The target was a DUF1858 domain-containing protein from Bacteroidota.

Target sequence: MEIDLQTKIADLLKFYPDLEDTLLELSPAFAKLRNPILRRTVAKVTSIQQAAKIAGISPSVMVQTLRKAAGLATVDSIETYENNQQEPMPEWFDETKITTRFDASPIINAGESPMQEILRLSKELQEGVIMELTAPFRPEPIIDILKSKGFKAWSNGGKSYFMK

Starting minibinder sequence: QRLSRAERRLAERARELREALREILQQLKWSLEYEFEDDPEDGAISEEEAEEIFEEYDEFAESAVERFARALRRARRR

Predicted structure:
């Protein structure tokens, strides 16, 4: 299994159970993963990038530490790995195909969930056109859910784009 | 009293941690609402399990903030 910034903690521990000790060495915050309910739920929505933010360490350092502990190859330079983390614009993206724009920021900032409205909009989206989602942070569960439904997804600059 | 450079870095770290935990909590609420599941196991959780998750997360957040607050107080005494 590949280990990168977008790898979820739950998947990491499913494929590499011994890395739980490595996580605990990185931060005591990861002691919560001993709770099986949290492992089944919170760990599914937490990426390595978010986990590094919680631990207060460089995301690149965390990825390299976990890859080394898993026996995977490490990159020659942490700088090279960090420069490659931004998603390039995909071939399917075309601004003229954006037919739906939804700003979830007011809902999220109010502490409410945008999920039902996003799912409704996604069901109404025609094939070959794009839905633009604006949010105050990368909406990892929403991206994962729509990808699991077959959507293509790309995020850039506080916006996420989805096409059937 | 004005904060030293070290104290300002600690305060910033505490704010960043609180914000990161709040974001994860919001995303957890979204996932529980949808019940997204890749495993063959039942993805639904009970109200009791949901309360346990939020209580443990709140306890972690309070503990982390208290540790940072103690570090700030020690730094001020010097």

All structures and binding effects described here were predicted by computation, not measured at the bench.

## Variant 1

Glu52→Tyr, in the binder's second helix, left predicted affinity essentially unchanged. Neither the starting design nor this aromatic variant had a reliable placement on the target, so no contacts could be compared. The starting design remained the parent sequence.

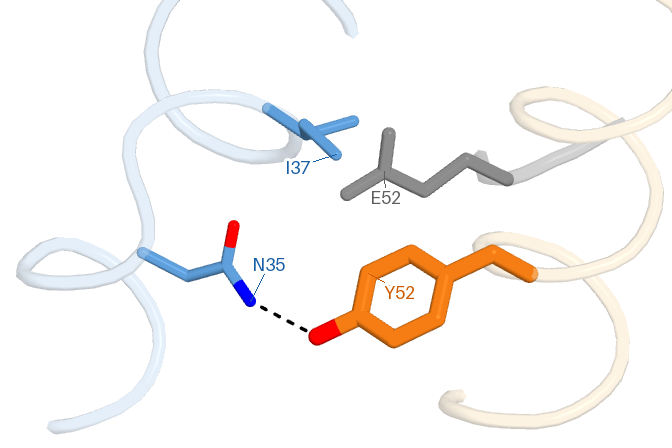
Glu52→Tyr with target Asn35 and Ile37, showing the old side chain in gray, the new one in orange and target residues in blue. In every panel, a dashed line is a polar contact in that particular model; only those that persist from model to model count as bonds in the text.

## Variant 2

Tyr34→Arg and Glu37→His in the first helix, with Glu56→Gln in the second, were disfavored by the calculation. They removed an aromatic ring and two negative charges, but without a dependable binding mode the cause was unclear.

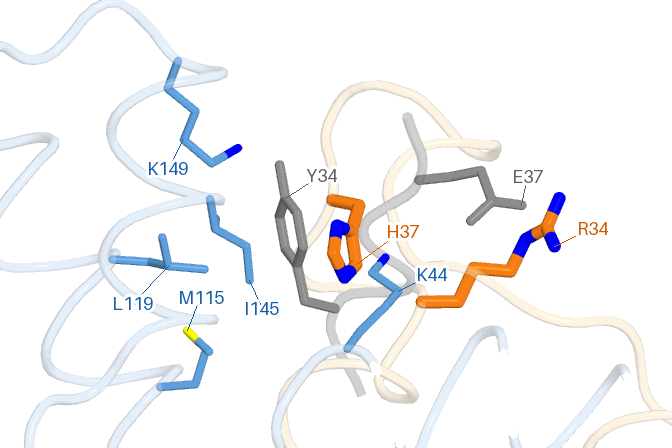
Tyr34→Arg and Glu37→His with target Lys44, Met115, Leu119, Ile145 and Lys149.

## Variant 3

With Glu33→Met in the first helix and Glu52→Lys and Glu56→Phe in the second, predicted affinity decreased. Trading acids for greasy or basic side chains left the binder's position unresolved.

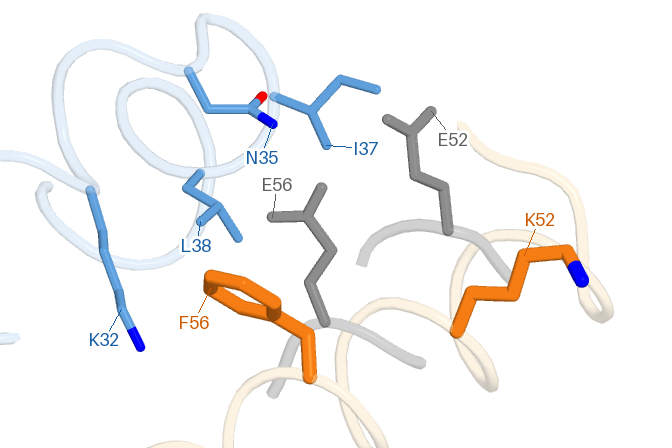
Glu56→Phe and Glu52→Lys with target Lys32, Asn35, Ile37 and Leu38.

## Variant 4

Leu32→Glu, Glu52→Lys and Glu56→Leu gave an expected weaker binder. The first helix gained a charge and the second a hydrophobic residue, again with no trustworthy contacts to explain the result.

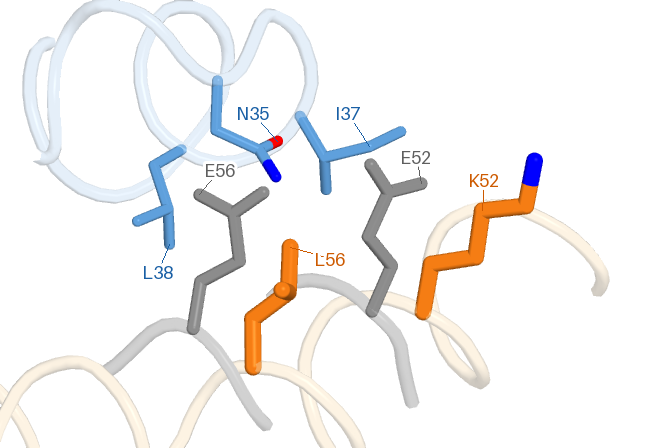
Glu56→Leu and Glu52→Lys with target Asn35, Ile37 and Leu38, the old binder overlaid on the new pose.

## Variant 5

When Glu23→Phe and Gln26→Tyr were combined with Phe60→Val, the modelled interaction got weaker. Adding rings to the first helix and removing one from the second did not settle the docking.

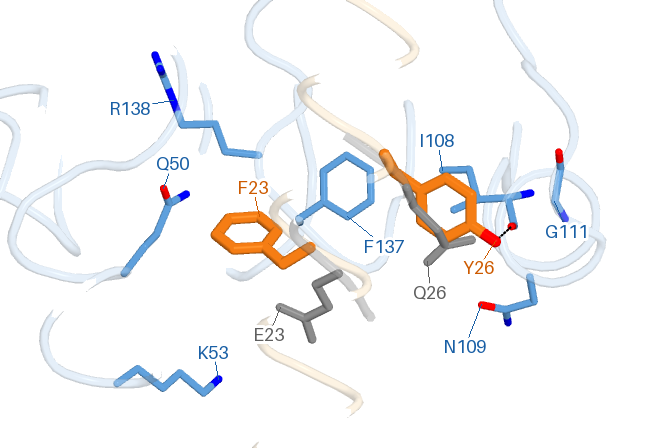
Gln26→Tyr and Glu23→Phe with target Gln50, Lys53, Ile108 and Phe137.

## Variant 6

Ser31→Lys in the first helix and Glu59→Ala in the second made little difference to predicted affinity. The more positive binder still lacked a defined interface.

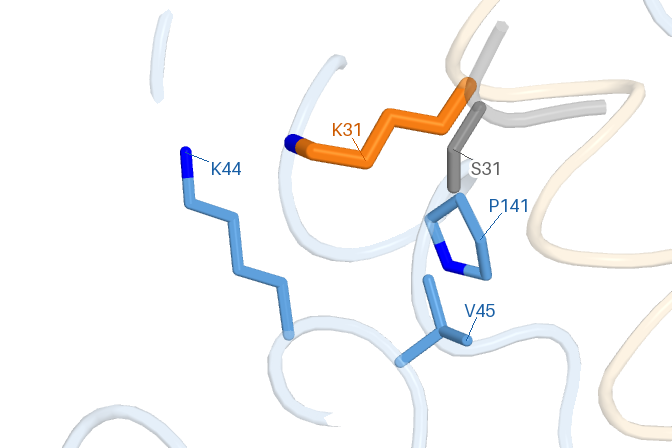
Ser31→Lys with target Lys44, Val45 and Pro141.

## Variant 7

Glu33→Ile, Phe36→Ile and Glu37→Asp, all late in the first helix, were disfavored by the calculation. Isoleucine and aspartate suit helices less well than glutamate, which may have mattered, but the placement was too uncertain to tell.

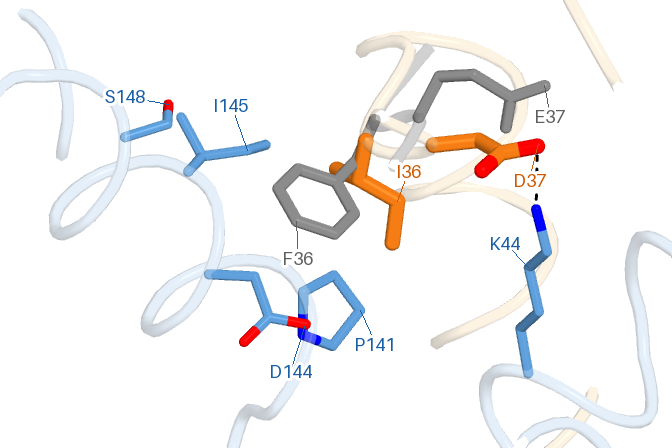
Phe36→Ile and Glu37→Asp with target Lys44, Pro141, Asp144 and Ile145.

## Variant 8

After Glu33→Val in the first helix and Glu49→Ala and Glu59→Asp in the second, predicted affinity decreased. No reliable complex emerged. Every hydrophobic replacement of Glu33 had accompanied a decline, though always alongside other mutations.

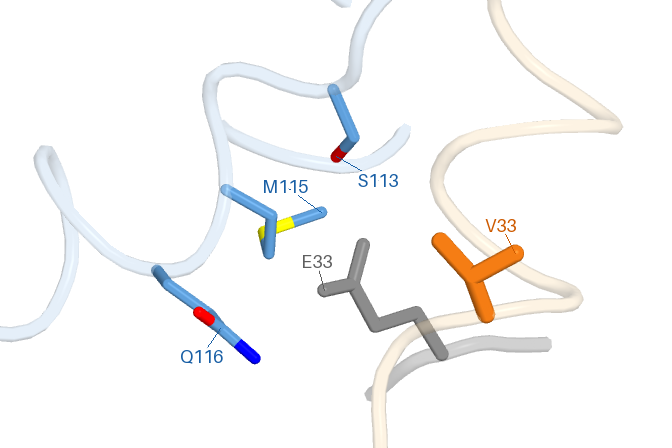
Glu33→Val with target Ser113, Met115 and Gln116.

## Variant 9

Lys29→Arg, Glu52→Gln and Glu56→Asp left the modelled interaction about as it was. These conservative exchanges across both helices did not resolve where the binder sat, and the starting design was still the parent sequence.

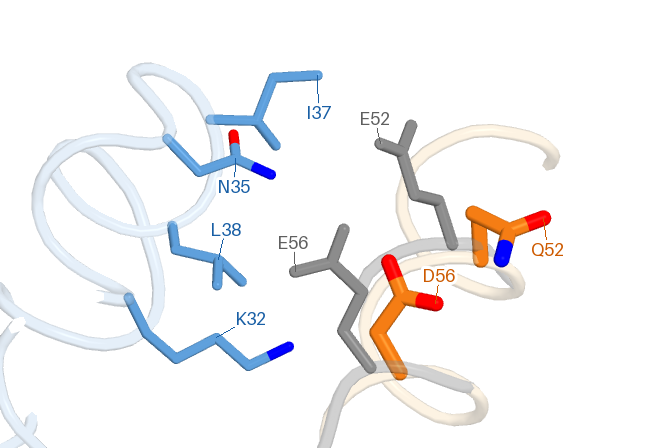
Glu56→Asp and Glu52→Gln with target Lys32, Asn35, Ile37 and Leu38.

## Variant 10

With Ile53→Ala alone, in the second helix, the modelled interface improved greatly. The binder now adopted a credible pose, with Ala53 against target Thr41. The branched isoleucine may have obstructed a close approach that a methyl group allowed, although its earlier contacts were unknown. This variant became the parent sequence.

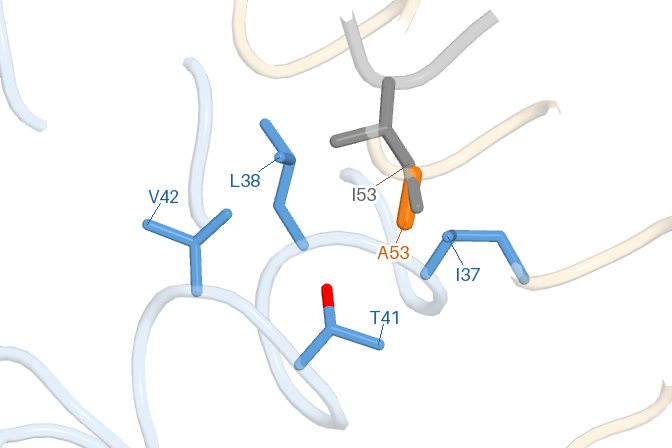
Ile53→Ala with target Ile37, Leu38, Thr41 and Val42.

## Variant 11

Leu21→Ala and Ser31→Met in the first helix, plus Ala71→Leu in the second, sharply decreased predicted affinity. Leu21 had rested on target Ile54, which alanine scarcely reached. Ser31 had only grazed target Val45 and Pro141, whereas methionine lay against Thr41, Lys44 and Val45. Position 71 made no lasting contact either way. Lost hydrophobic packing at 21 was a plausible cause, but was not isolated.

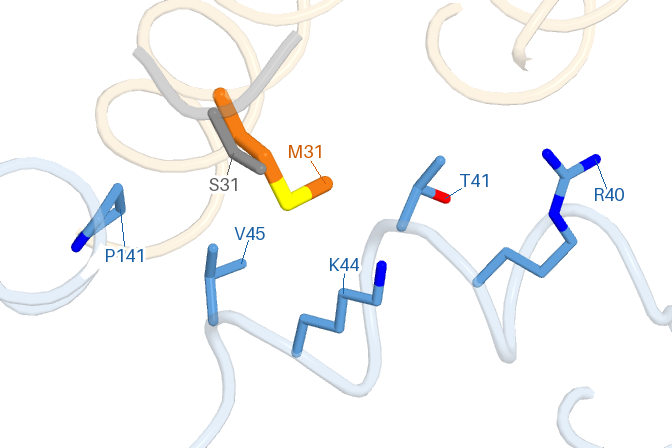
Ser31→Met with target Arg40, Thr41, Lys44, Val45 and Pro141.

## Variant 12

Gln26→Lys in the first helix and Glu56→Asp in the second produced an expected much weaker binder. In the parent sequence, Gln26 hydrogen-bonded to the backbone of target Ile108 and leaned on Phe137, while Glu56 hydrogen-bonded to target Asn35 and touched Leu38. The variant had no dependable pose. Lysine's charge or aspartate's shorter reach could have disrupted these contacts.

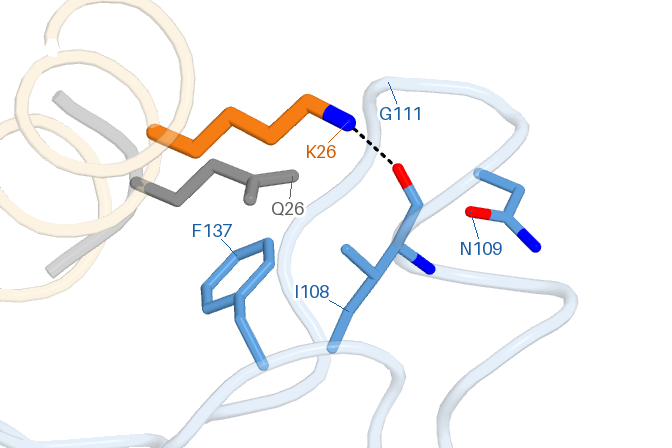
Gln26→Lys with target Ile108, Asn109, Gly111 and Phe137.

## Variant 13

Ser31→Met and Asp38→His, both in the first helix, made the modelled interaction stronger. Methionine packed against target Thr41, Val45 and Pro141, a largely nonpolar patch that serine had hardly reached. His38 gave up the aspartate's salt bridge to target Lys149 and found no steady partner. Elsewhere, binder Leu28 met target Leu38 and binder Glu35 paired with target Arg40.

Better filling of the patch may have outweighed the lost bridge. Met31 had also been present in variant 11, suggesting that the accompanying mutations drove that decline. Both mutations here entered the parent sequence.

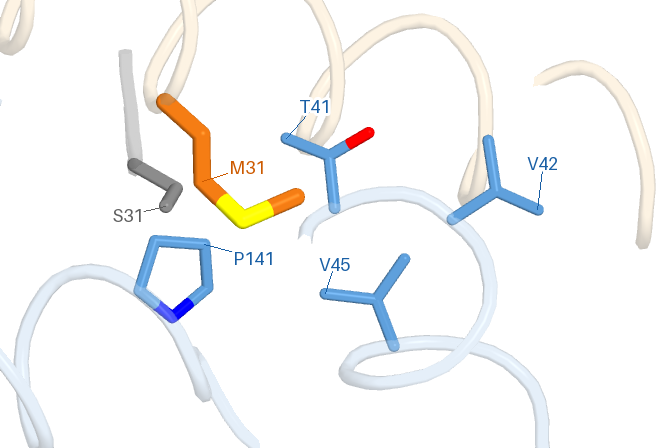
Ser31→Met with target Thr41, Val42, Val45 and Pro141.

## Variant 14

On introducing Arg13→Gln and Glu23→Phe in the first helix and Glu56→Asn in the second, the modelled interface deteriorated severely. Arg13 had hydrogen-bonded to the backbone of target Gly56, and Glu23 to target Gln50 while touching Phe137. Glu56 had formed a salt bridge with target Lys32 and a hydrogen bond with Asn35. The binder lost its defined placement, perhaps because phenylalanine cannot make the Gln50 bond and asparagine cannot make the salt bridge.

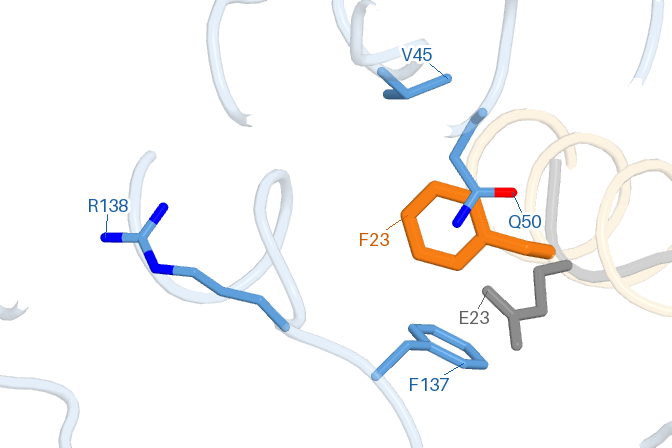
Glu23→Phe with target Val45, Gln50, Phe137 and Arg138.

## Variant 15

Ile24→Gly, in the first helix, was strongly disfavored by the calculation. Isoleucine had packed on target Thr46 and Gln50; glycine only brushed Gln50, and neighboring binder Glu23 lost its hydrogen bond to that residue. Removing the side chain probably left a gap and may also have loosened the helix.

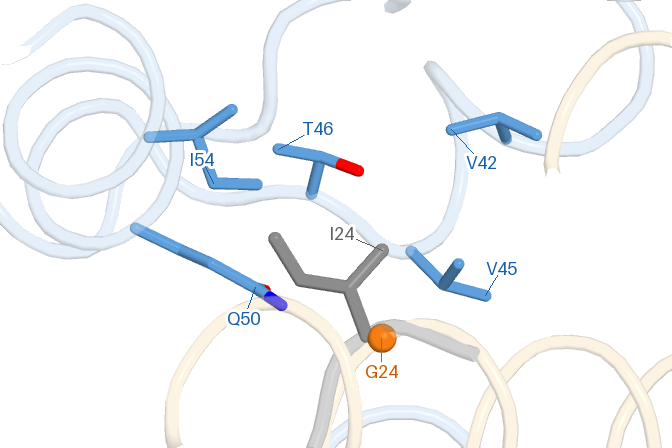
Ile24→Gly with target Val42, Val45, Thr46, Gln50 and Ile54.

## Variant 16

With Phe36→Val in the first helix and Ser63→Ile and Arg67→His in the second, predicted affinity increased. None of the replaced residues had held a steady target contact, nor did Val36. Ile63, however, settled against target Pro28, Ala29 and Lys32. His67 packed on target Ser27, Pro28 and Ala55 and hydrogen-bonded to the backbones of Leu26 and Ala55.

The pose shifted, bringing binder Ile24 against target Lys53, Ile54 and Pro141. The added packing and backbone bonds probably anchored the second helix, though individual contributions could not be separated. All three mutations were carried forward.

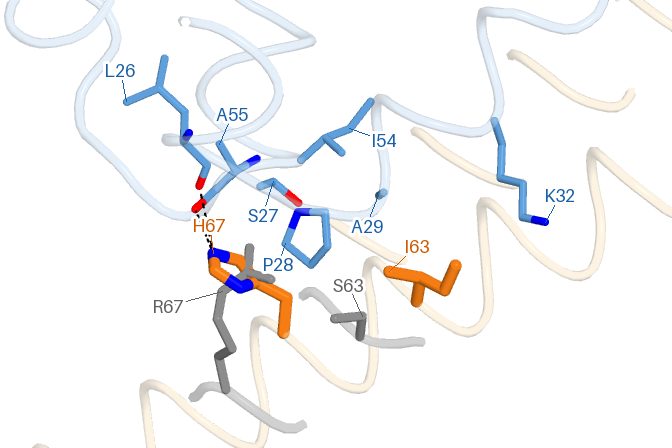
Arg67→His and Ser63→Ile with target Leu26, Ser27, Pro28, Ala29, Lys32 and Ala55, the old binder overlaid on the new pose.

## Variant 17

Arg74→Glu, near the end of the second helix, had no clear effect on predicted affinity. Neither side chain engaged the target, which likely explained the tolerance for charge reversal. Binder Gln27 lost its hydrogen bond to the backbone of target Ile142, and the mutation was not retained.

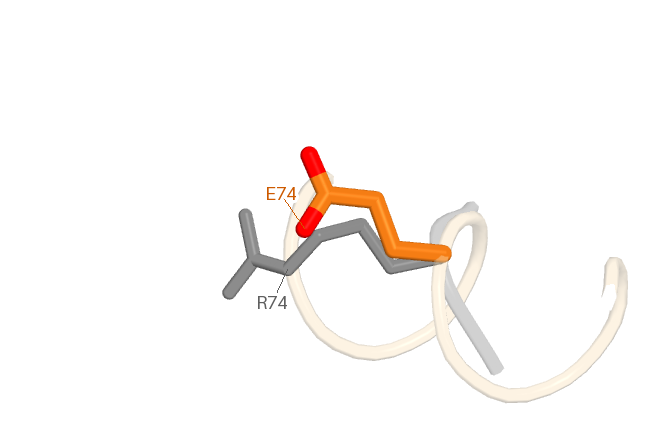
Arg74→Glu, with no target residue near enough to be drawn.

## Variant 18

Leu21→Ala and Glu35→Trp, both in the first helix, weakened the modelled interaction. Alanine again surrendered most of the contact with target Ile54. Glu35 had lain against target Thr41, whereas tryptophan only skimmed Ile145. The pose moved, and binder Ile24 lost its packing on target Lys53 and Pro141. Both variants containing Ala21 had declined, suggesting that leucine mattered, although the bulky tryptophan may have contributed here.

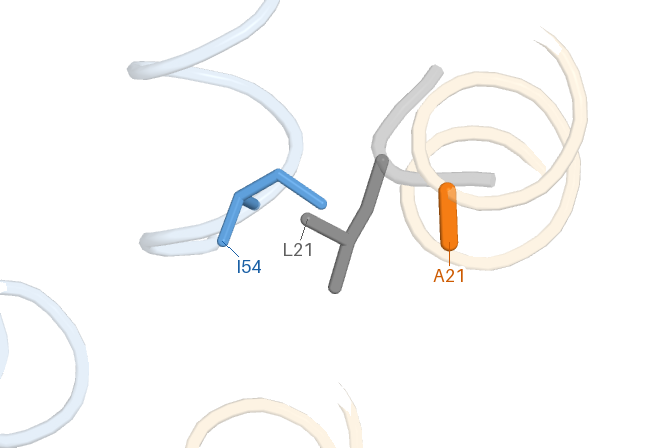
Leu21→Ala with target Ile54, the old binder overlaid on the new pose.

## The resulting design

Variant 16 was the best overall, carrying Ser31→Met, Phe36→Val, Asp38→His, Ile53→Ala, Ser63→Ile and Arg67→His. Its interface was confidently modelled, and it was expected to be a much stronger binder than the starting design.

Final sequence: QRLSRAERRLAERARELREALREILQQLKWMLEYEVEHDPEDGAISEEEAEEAFEEYDEFAEIAVEHFARALRRARRR

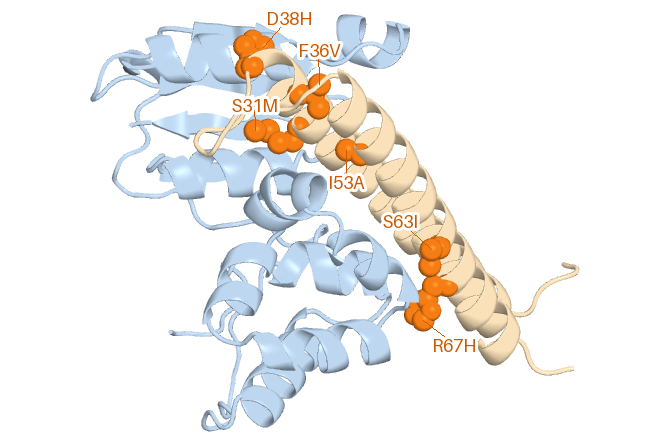
The whole final complex, with the target in pale blue, the binder in pale orange and side chains differing from the start as orange spheres.

The predictions favored a largely hydrophobic face on the first helix. Binder Leu21 and Ile24 covered target Ile54, and Met31 reached target Val45, Met115, Leu119 and Ile145. Binder Trp30 and Tyr34 added aromatic packing around target Met115, while binder Leu28 and Leu32 met target Val42 and Leu38, respectively. Gln27 supplied a polar link to the backbone of target Ile142, and Asp42, in the binder's loop, paired with target Arg40.

On the second helix, the calculations favored a small residue at 53, beside target Ile37. The best design also had hydrophobic Phe60 and Ile63 over target Ala29, His67 bonding to the target backbone, and glutamates at 56 and 59 pairing with target Lys32. Several of these positions were never changed, and of the retained mutations only Ile53→Ala was tested alone.

The predictions argued against isoleucine at 53 and glycine at 24. Less certainly, since they came in combinations, they disfavored trimming Leu21, placing phenylalanine at 23, and shortening or neutralizing Glu56 in a docked binder.